Shaping a minibinder against a TlpA family protein

The surface this binder covers is a stretch of loops, edged by helices and strands, where aromatic side chains lie among polar and charged ones. It belongs to our target, a TlpA family protein disulfide reductase from Aquimarina, and the sequence shown may be a single domain of it.

The target: MKIKFLPYVLFLVTFLSNAQTNNTALKVGDEFPYFELETIDGHTVTSDDIRGKLVFFNLWFIHCKPCIDELPELNTLKDHYEDDVIFISATFENESDVKQFLLHTKFNFEYIATDAGPFLKNQIGNISYPKNFIIDYDGTIKAIKGGLPVKTVTTLDNKIVKKKSDYTYFARYLDDLINY

The starting binder, 76 residues long: DDDDEYYYYVDSMEDYLQRAERTKDENPDEAEMELEAHLNQLKEMLEEVDDDNPELAYYIKYLMKRIKRILREINQ

Predicted starting complex, target first:
């Protein structure tokens, strides 16, 4: 008995027509996407360069006020953890604009990647900014955090005020990973 | 409070959108990326503001509508 291929071919065409590429949001437990990014210092940073290391990966842009407002705390975080953690940022902004911006704004990360539009669009997807990823030694996403949260505190004169969190908001995730 | 920080952000958006309208044809991919980033931020703010501050919520919706209009023009 010879095989009837015509129904099988029609079935394959139907499945292929229903296939879609799905660029869904990254989740804790996912592998962080492959990257190869140009930094403002003229270097390239890649997924291979960070293999076997902890990574703090920040996504930002120049006109993102909450991104810019958190930079002092990110600088403090980097100063405390630079021996244990690689600090990378990426933006879709071009190199020239980022260099001009950094003449007046401190951002002390080891790798500041620019011109990352294709990476952000195709590998990260549609997100709100800032977005911070904490990446474990095996390349697995351990935390995904937006900007520093606001806390309610009571002042010494009994007024209730709101205050942005400091760098320790992120540090607790790094501490848990470093001690293993 | 949270609403005070939102007022700082939205106050800057009018000038930004005027610049984006003028420059979107020079670098449309970057303009699209930045406009989408702002749209997402405004969506998150709207979820936090809507019930308690209807005037700010209305202004956020106005800015979102303007961003969506510019994005449509980029994609023509």

Every structure here is a computer model, and every effect on binding is calculated, not measured.

At the start, the binder's second helix lies across the target's Phe61, Phe92 and the loop from Asn126 to Tyr129, while its amino terminus and first helix meet target lysines. Each design applies one or more swaps to the incumbent, the best binder so far, and is compared with it.

We begin with p.Glu44Arg, which leaves computed binding about level. On the second helix, Glu44 hydrogen bonds to the target's Ser128; arginine instead reaches Pro66 and bonds to the backbone of Tyr129. The binder shifts, apparently trading one set of contacts for a comparable one. The starting design stays.

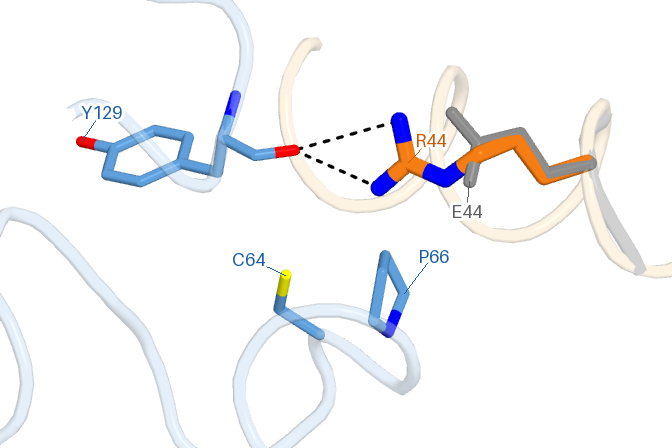
Here p.Glu44Arg appears near target Cys64, Pro66 and Tyr129, with the old binder laid onto the new pose, the old side chain gray, the new orange and the target blue. Throughout, dashed lines are the polar contacts of just the one model drawn; only those that persist from model to model count as bonds in the text.

With p.Met33Glu + p.Ala37Leu, the design ranks lower. In the incumbent's second helix, Met33 rests against the target's Phe92 and Leu120, and Ala37 against Phe61 and Tyr129. The variant cannot be placed reliably. A charge among greasy side chains and extra bulk beside the rings are both plausible causes.

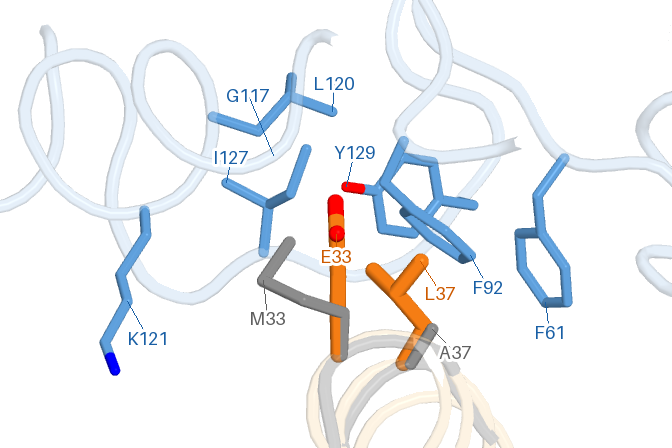
The swaps p.Met33Glu + p.Ala37Leu are laid onto the earlier pose near target Phe61, Phe92, Leu120 and Tyr129.

Next, p.Asn40Trp has a neutral predicted effect. Asn40, further along that helix, hydrogen bonds to the target's Asn126 and the Ile127 backbone. Tryptophan gives up those bonds but lies along the same loop, so the site seems to tolerate bulk. We keep the incumbent.

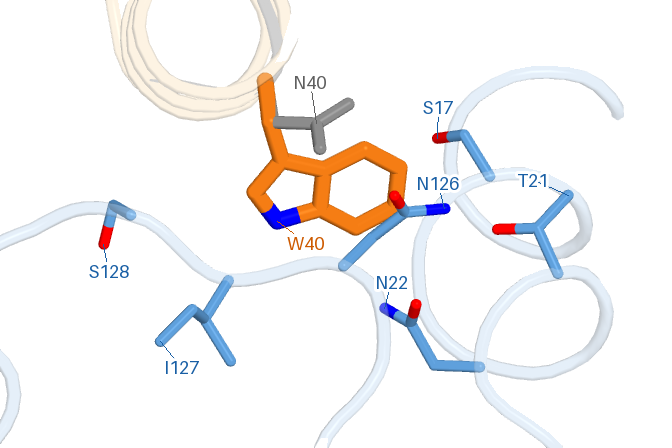
The swap p.Asn40Trp sits by target Asn126, Ile127 and Ser128, with the old binder laid onto the new pose.

The pair p.Asp2Gln + p.Met33Ser is predicted to destabilize the complex. It removes a salt bridge from the binder's terminal loop to target Lys162, along with the methionine that covers Phe92 and Leu120. The pose becomes uncertain, and either loss could be responsible.

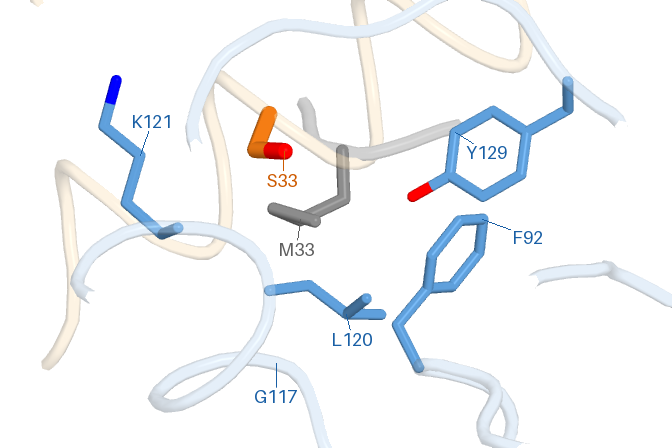
The swap p.Met33Ser is shown with target Phe92, Leu120 and Lys121.

For p.Glu30Asp + p.Glu34Gln + p.Glu36Arg, computed binding goes down. All sit on the second helix: Glu30 meets the target's Phe92, Glu34 meets Phe61, His63 and Phe92, and Glu36 grazes Asn126. Neutralizing position 34 should ease repulsion from target Glu93, but no trustworthy pose emerges to show what offsets that.

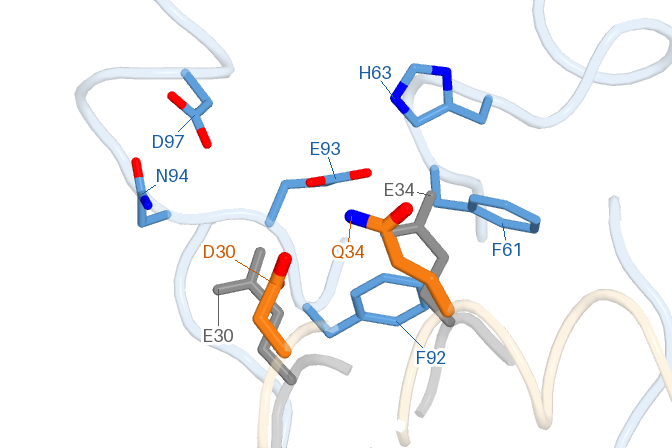
The swaps p.Glu34Gln + p.Glu30Asp appear near target Phe61, His63, Phe92 and Glu93.

On its own, p.Glu36Asp ranks about level, and the incumbent stays. The shorter acid loses the glancing touch with target Asn126, which suggests that contact matters little.

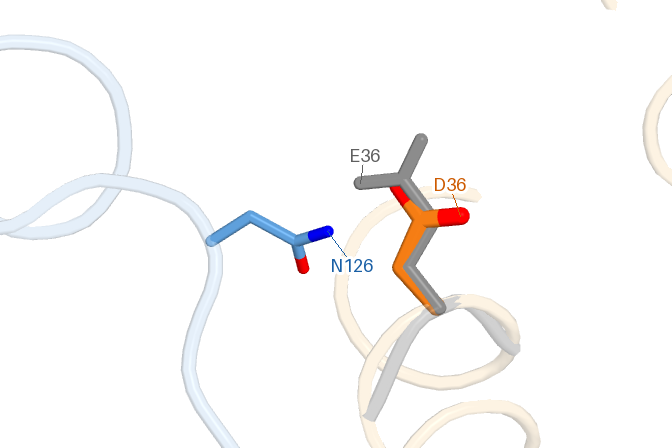
The swap p.Glu36Asp is drawn with target Asn126.

The design with p.Glu5Ile + p.Arg19Thr + p.Glu32Asp is expected to be a weaker binder. Glu5, on the first helix, had a salt bridge to target Lys164, while Arg19 and Glu32 only brushed His63 and Lys121. Losing the bridge may hurt, but the variant's placement is too uncertain to tell.

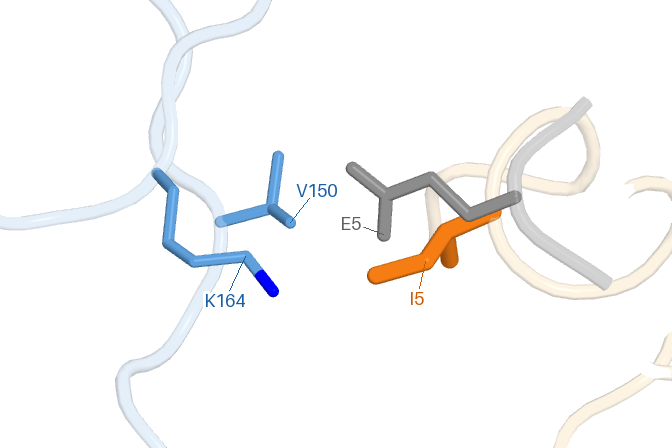
The swap p.Glu5Ile is shown with target Val150 and Lys164.

With p.Tyr9Ile, computed binding goes up, and we have a new incumbent. Tyr9, on the first helix, only skims target Lys65, and isoleucine makes no lasting contact. The benefit may be indirect, since the binder's Tyr16 and Arg19 now settle against target His63.

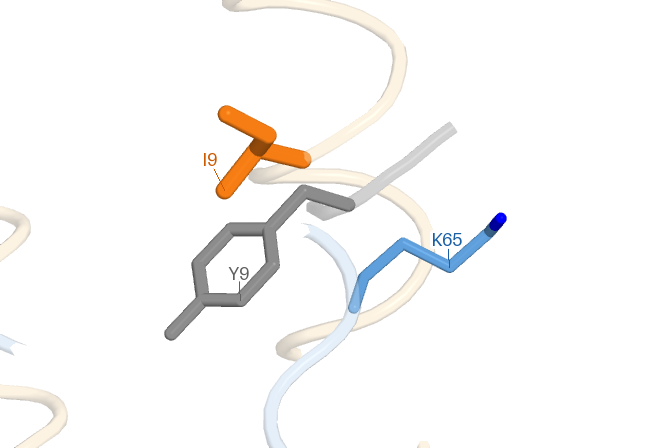
The swap p.Tyr9Ile appears beside target Lys65.

Adding p.Asn40Ala is predicted to stabilize the complex, and it is carried forward. Alanine drops the hydrogen bonds to the target's Asn126 and Ile127 but still nestles against Ile127 and Ser128. Together with the tryptophan result, this suggests the bonds are dispensable. Alanine also favors a helix more than asparagine does, which may help.

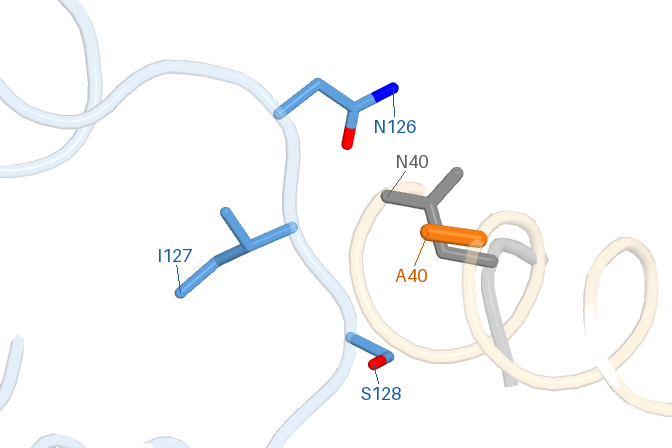
The swap p.Asn40Ala faces target Asn126, Ile127 and Ser128.

The reversal p.Ile9Tyr ranks lower. The restored ring just reaches target Pro66, while the binder's neighboring Tyr8 loses a hydrogen bond to target Lys65. In this setting isoleucine seems to seat the first helix better, so it stays.

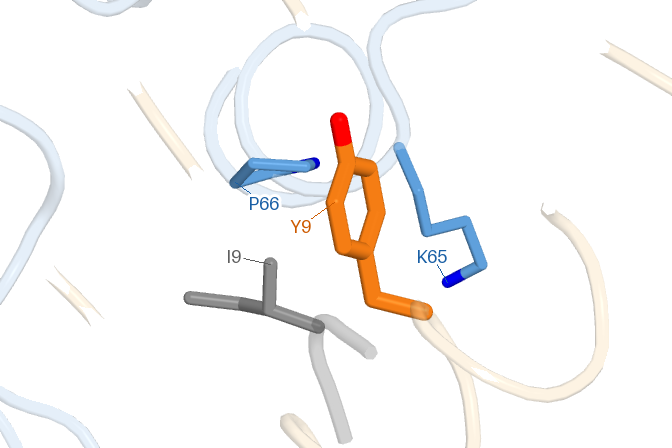
The swap p.Ile9Tyr is drawn with target Lys65 and Pro66.

For p.Ile9Tyr + p.Glu30Ile + p.Tyr58Asp, the predicted effect is positive, and all three enter the incumbent. Position 9 and position 58, on the third helix, make no persistent target contact. Isoleucine at 30 keeps the contact with target Phe92 and removes a negative charge near Glu93 and Asp97. That relief is an appealing explanation, although the swap is never tested alone.

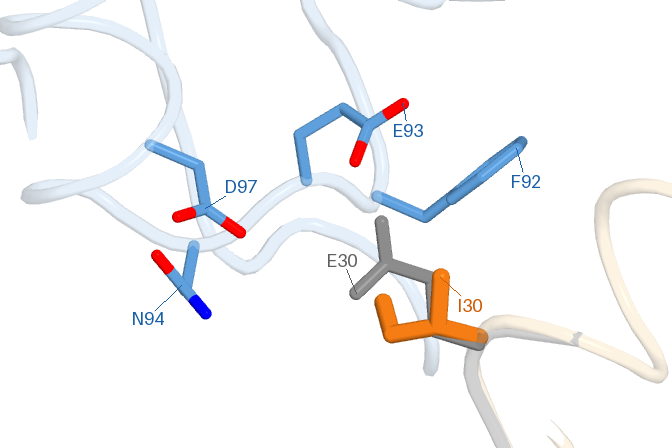
The swap p.Glu30Ile appears among target Phe92, Glu93, Asn94 and Asp97.

With p.Glu36Asn + p.Ala37Glu + p.Ala40Ser, computed binding falls sharply. Beyond altering the peripheral position 36, this makes polar the alanines that face the target's Phe61 and Tyr129, and Ile127 and Ser128. No dependable pose remains. I suspect the cost of burying a charge at 37, but the swaps cannot be separated.

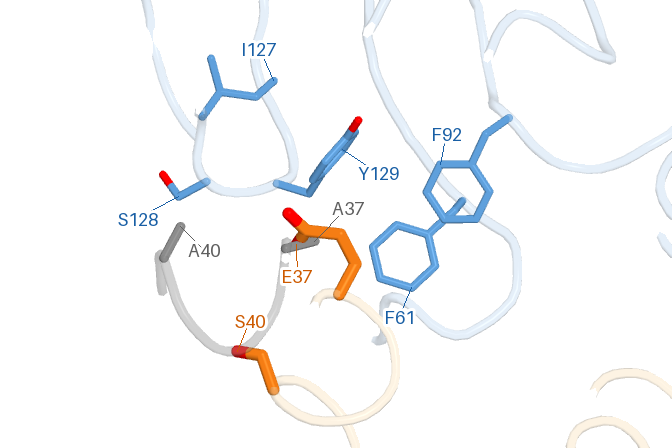
The swaps p.Ala37Glu + p.Ala40Ser are shown near target Phe61, Ile127, Ser128 and Tyr129.

The single swap p.Glu34His ranks far lower. Glu34 lies against the target's Phe61 and Phe92, close to the like charge of Glu93, so replacing it might look helpful. Yet with histidine the model finds no convincing arrangement. This position is sensitive, for reasons the contacts do not reveal.

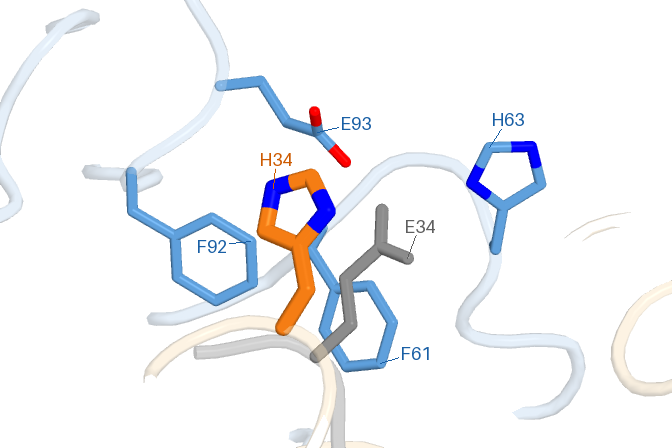
The swap p.Glu34His is drawn with target Phe61, His63, Phe92 and Glu93.

For p.Ile30Met + p.Ala37Val, the predicted effect is negative. Methionine adds contact with target Glu93 and valine with Ser128. However, the binder's His38 leaves target Phe61, and its Tyr16 loses a bond to the target's Lys65 backbone. Perhaps the branched valine props the helix away, though methionine may share the blame.

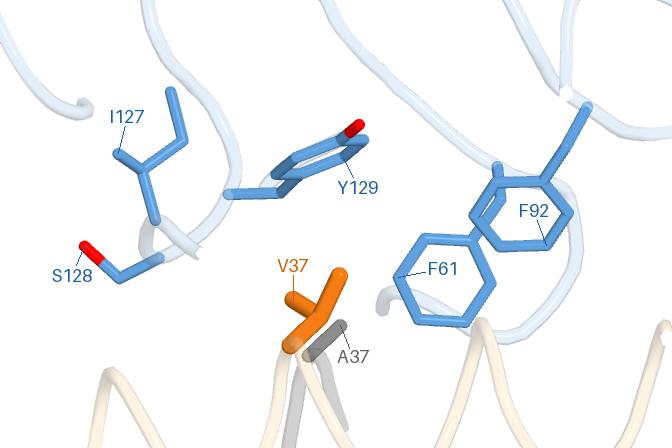
The swap p.Ala37Val sits near target Phe61, Ser128 and Tyr129.

The design with p.Lys24Tyr + p.Gln41Gly is expected to be a stronger binder and becomes the incumbent. Position 24, on the first helix, stays clear of the target. On the second, glycine keeps only a trace of glutamine's contact with target Ser128. Meanwhile the binder's Tyr9, Ile30 and Met33 pick up the target's Pro66, Glu93 and Lys121, respectively. Removing a side chain may let the binder settle, but neither swap is isolated.

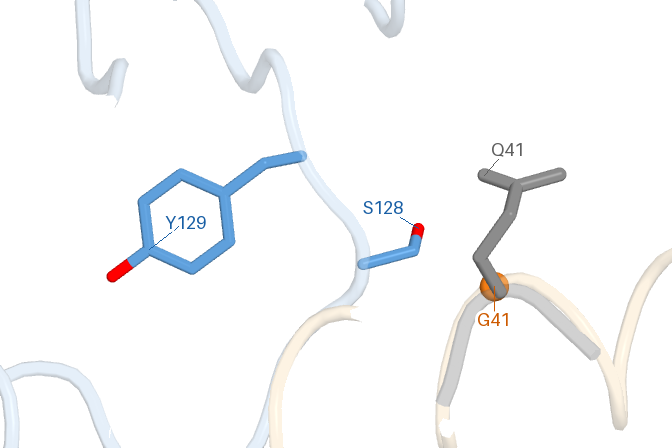
The swap p.Gln41Gly is shown beside target Ser128 and Tyr129.

With p.Tyr16Ser + p.Asn75His, computed binding hardly moves, and the incumbent stands. Tyr16 leans on the target's His63 and Cys64 and bonds to the Lys65 backbone; serine only skims His63. Position 75, on the third helix, is away from the interface. New hydrogen bonds from the binder's Asp1 and Tyr9 to target Lys162 and Lys164 may compensate.

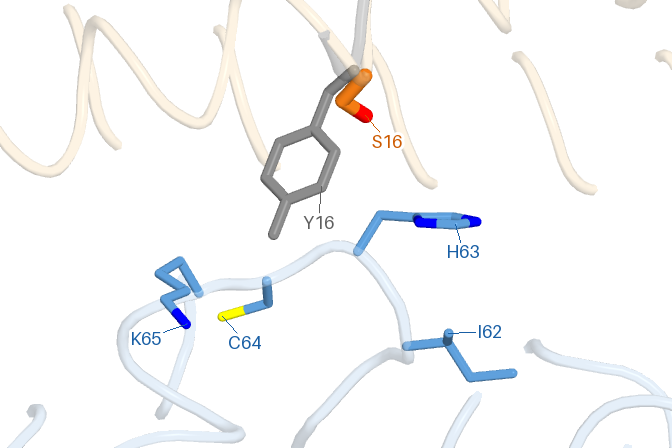
The swap p.Tyr16Ser appears with target His63, Cys64 and Lys65.

The combination p.Tyr8Asp + p.Arg19Thr + p.Glu34Trp is predicted to destabilize the complex. The first helix loses the hydrogen bonds from Tyr8 to the target's Lys65 and Asp69, and from Arg19 to His63. Tryptophan retains the glutamate's contacts and bonds to target Glu93, so a ring can fit at 34. The first-helix losses may outweigh anything it offers.

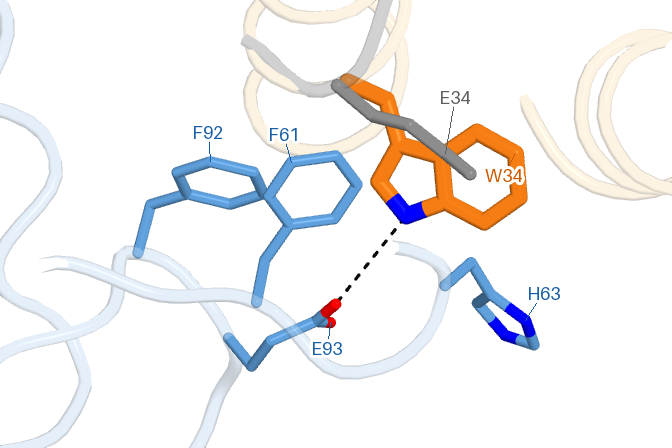
The swap p.Glu34Trp is drawn among target Phe61, His63, Phe92 and Glu93.

With p.Glu34Trp + p.Glu36Arg + p.Ala37Lys, the predicted effect is strongly negative. These second-helix positions had faced the target's aromatic cluster and the edge of Asn126, and now the binder has no reliable placement. Since tryptophan was accommodated before, a long, charged lysine against target Phe61 and Tyr129 is a likely suspect, though not a proven one.

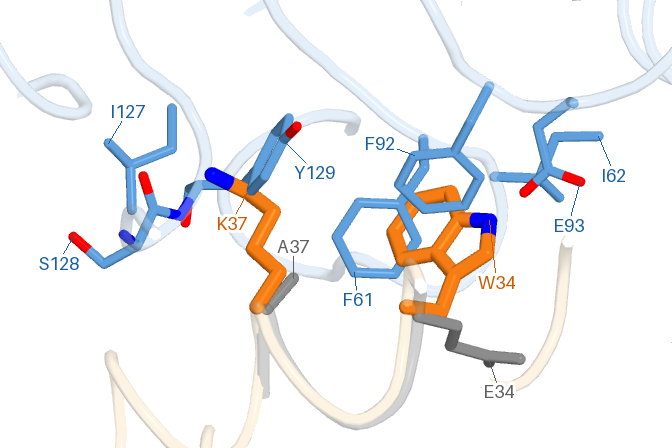
The swaps p.Glu34Trp + p.Ala37Lys are laid onto the earlier pose near target Phe61, Phe92 and Tyr129.

The best design overall carries p.Lys24Tyr + p.Glu30Ile + p.Asn40Ala + p.Gln41Gly + p.Tyr58Asp, with position 9 back at tyrosine. It ranks far higher than the start, and its interface is modelled with confidence.

Its sequence: DDDDEYYYYVDSMEDYLQRAERTYDENPDIAEMELEAHLAGLKEMLEEVDDDNPELADYIKYLMKRIKRILREINQ

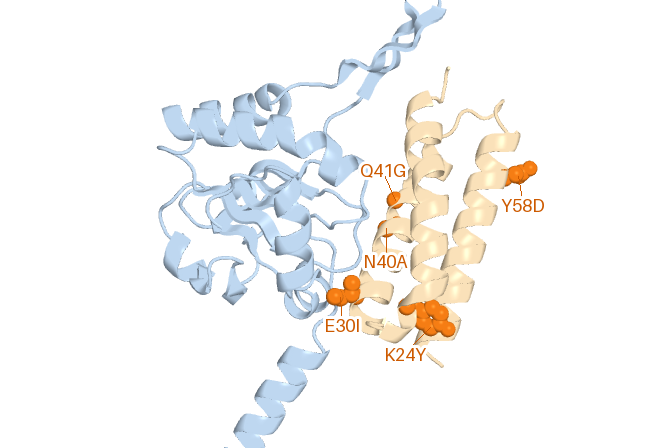
The whole final complex shows the target in pale blue, the binder in pale orange and the side chains changed from the start as orange spheres.

So what does this target want? The predictions favor a helix laid across its Phe61, Phe92 and Tyr129, with hydrophobic side chains at binder positions 30 and 33, glutamate kept at 34, and alanine at 37. Against the target loop around Ser128, they favor alanine at 40 and, less certainly, glycine at 41, while 44 accepts glutamate or arginine. On the first helix, Tyr8 and Arg19 provide hydrogen bonds to the target's Lys65, Asp69 and His63 that seem worth keeping, whereas Tyr16 appears more replaceable.

The predictions argue most directly against histidine at binder position 34. They also discourage larger or charged residues at 37, polar ones at 33, and an acid at 30 beside the target's own acids, although those lessons come from combined swaps. More contacts do not always raise predicted binding here, and a design with smaller side chains can come out ahead.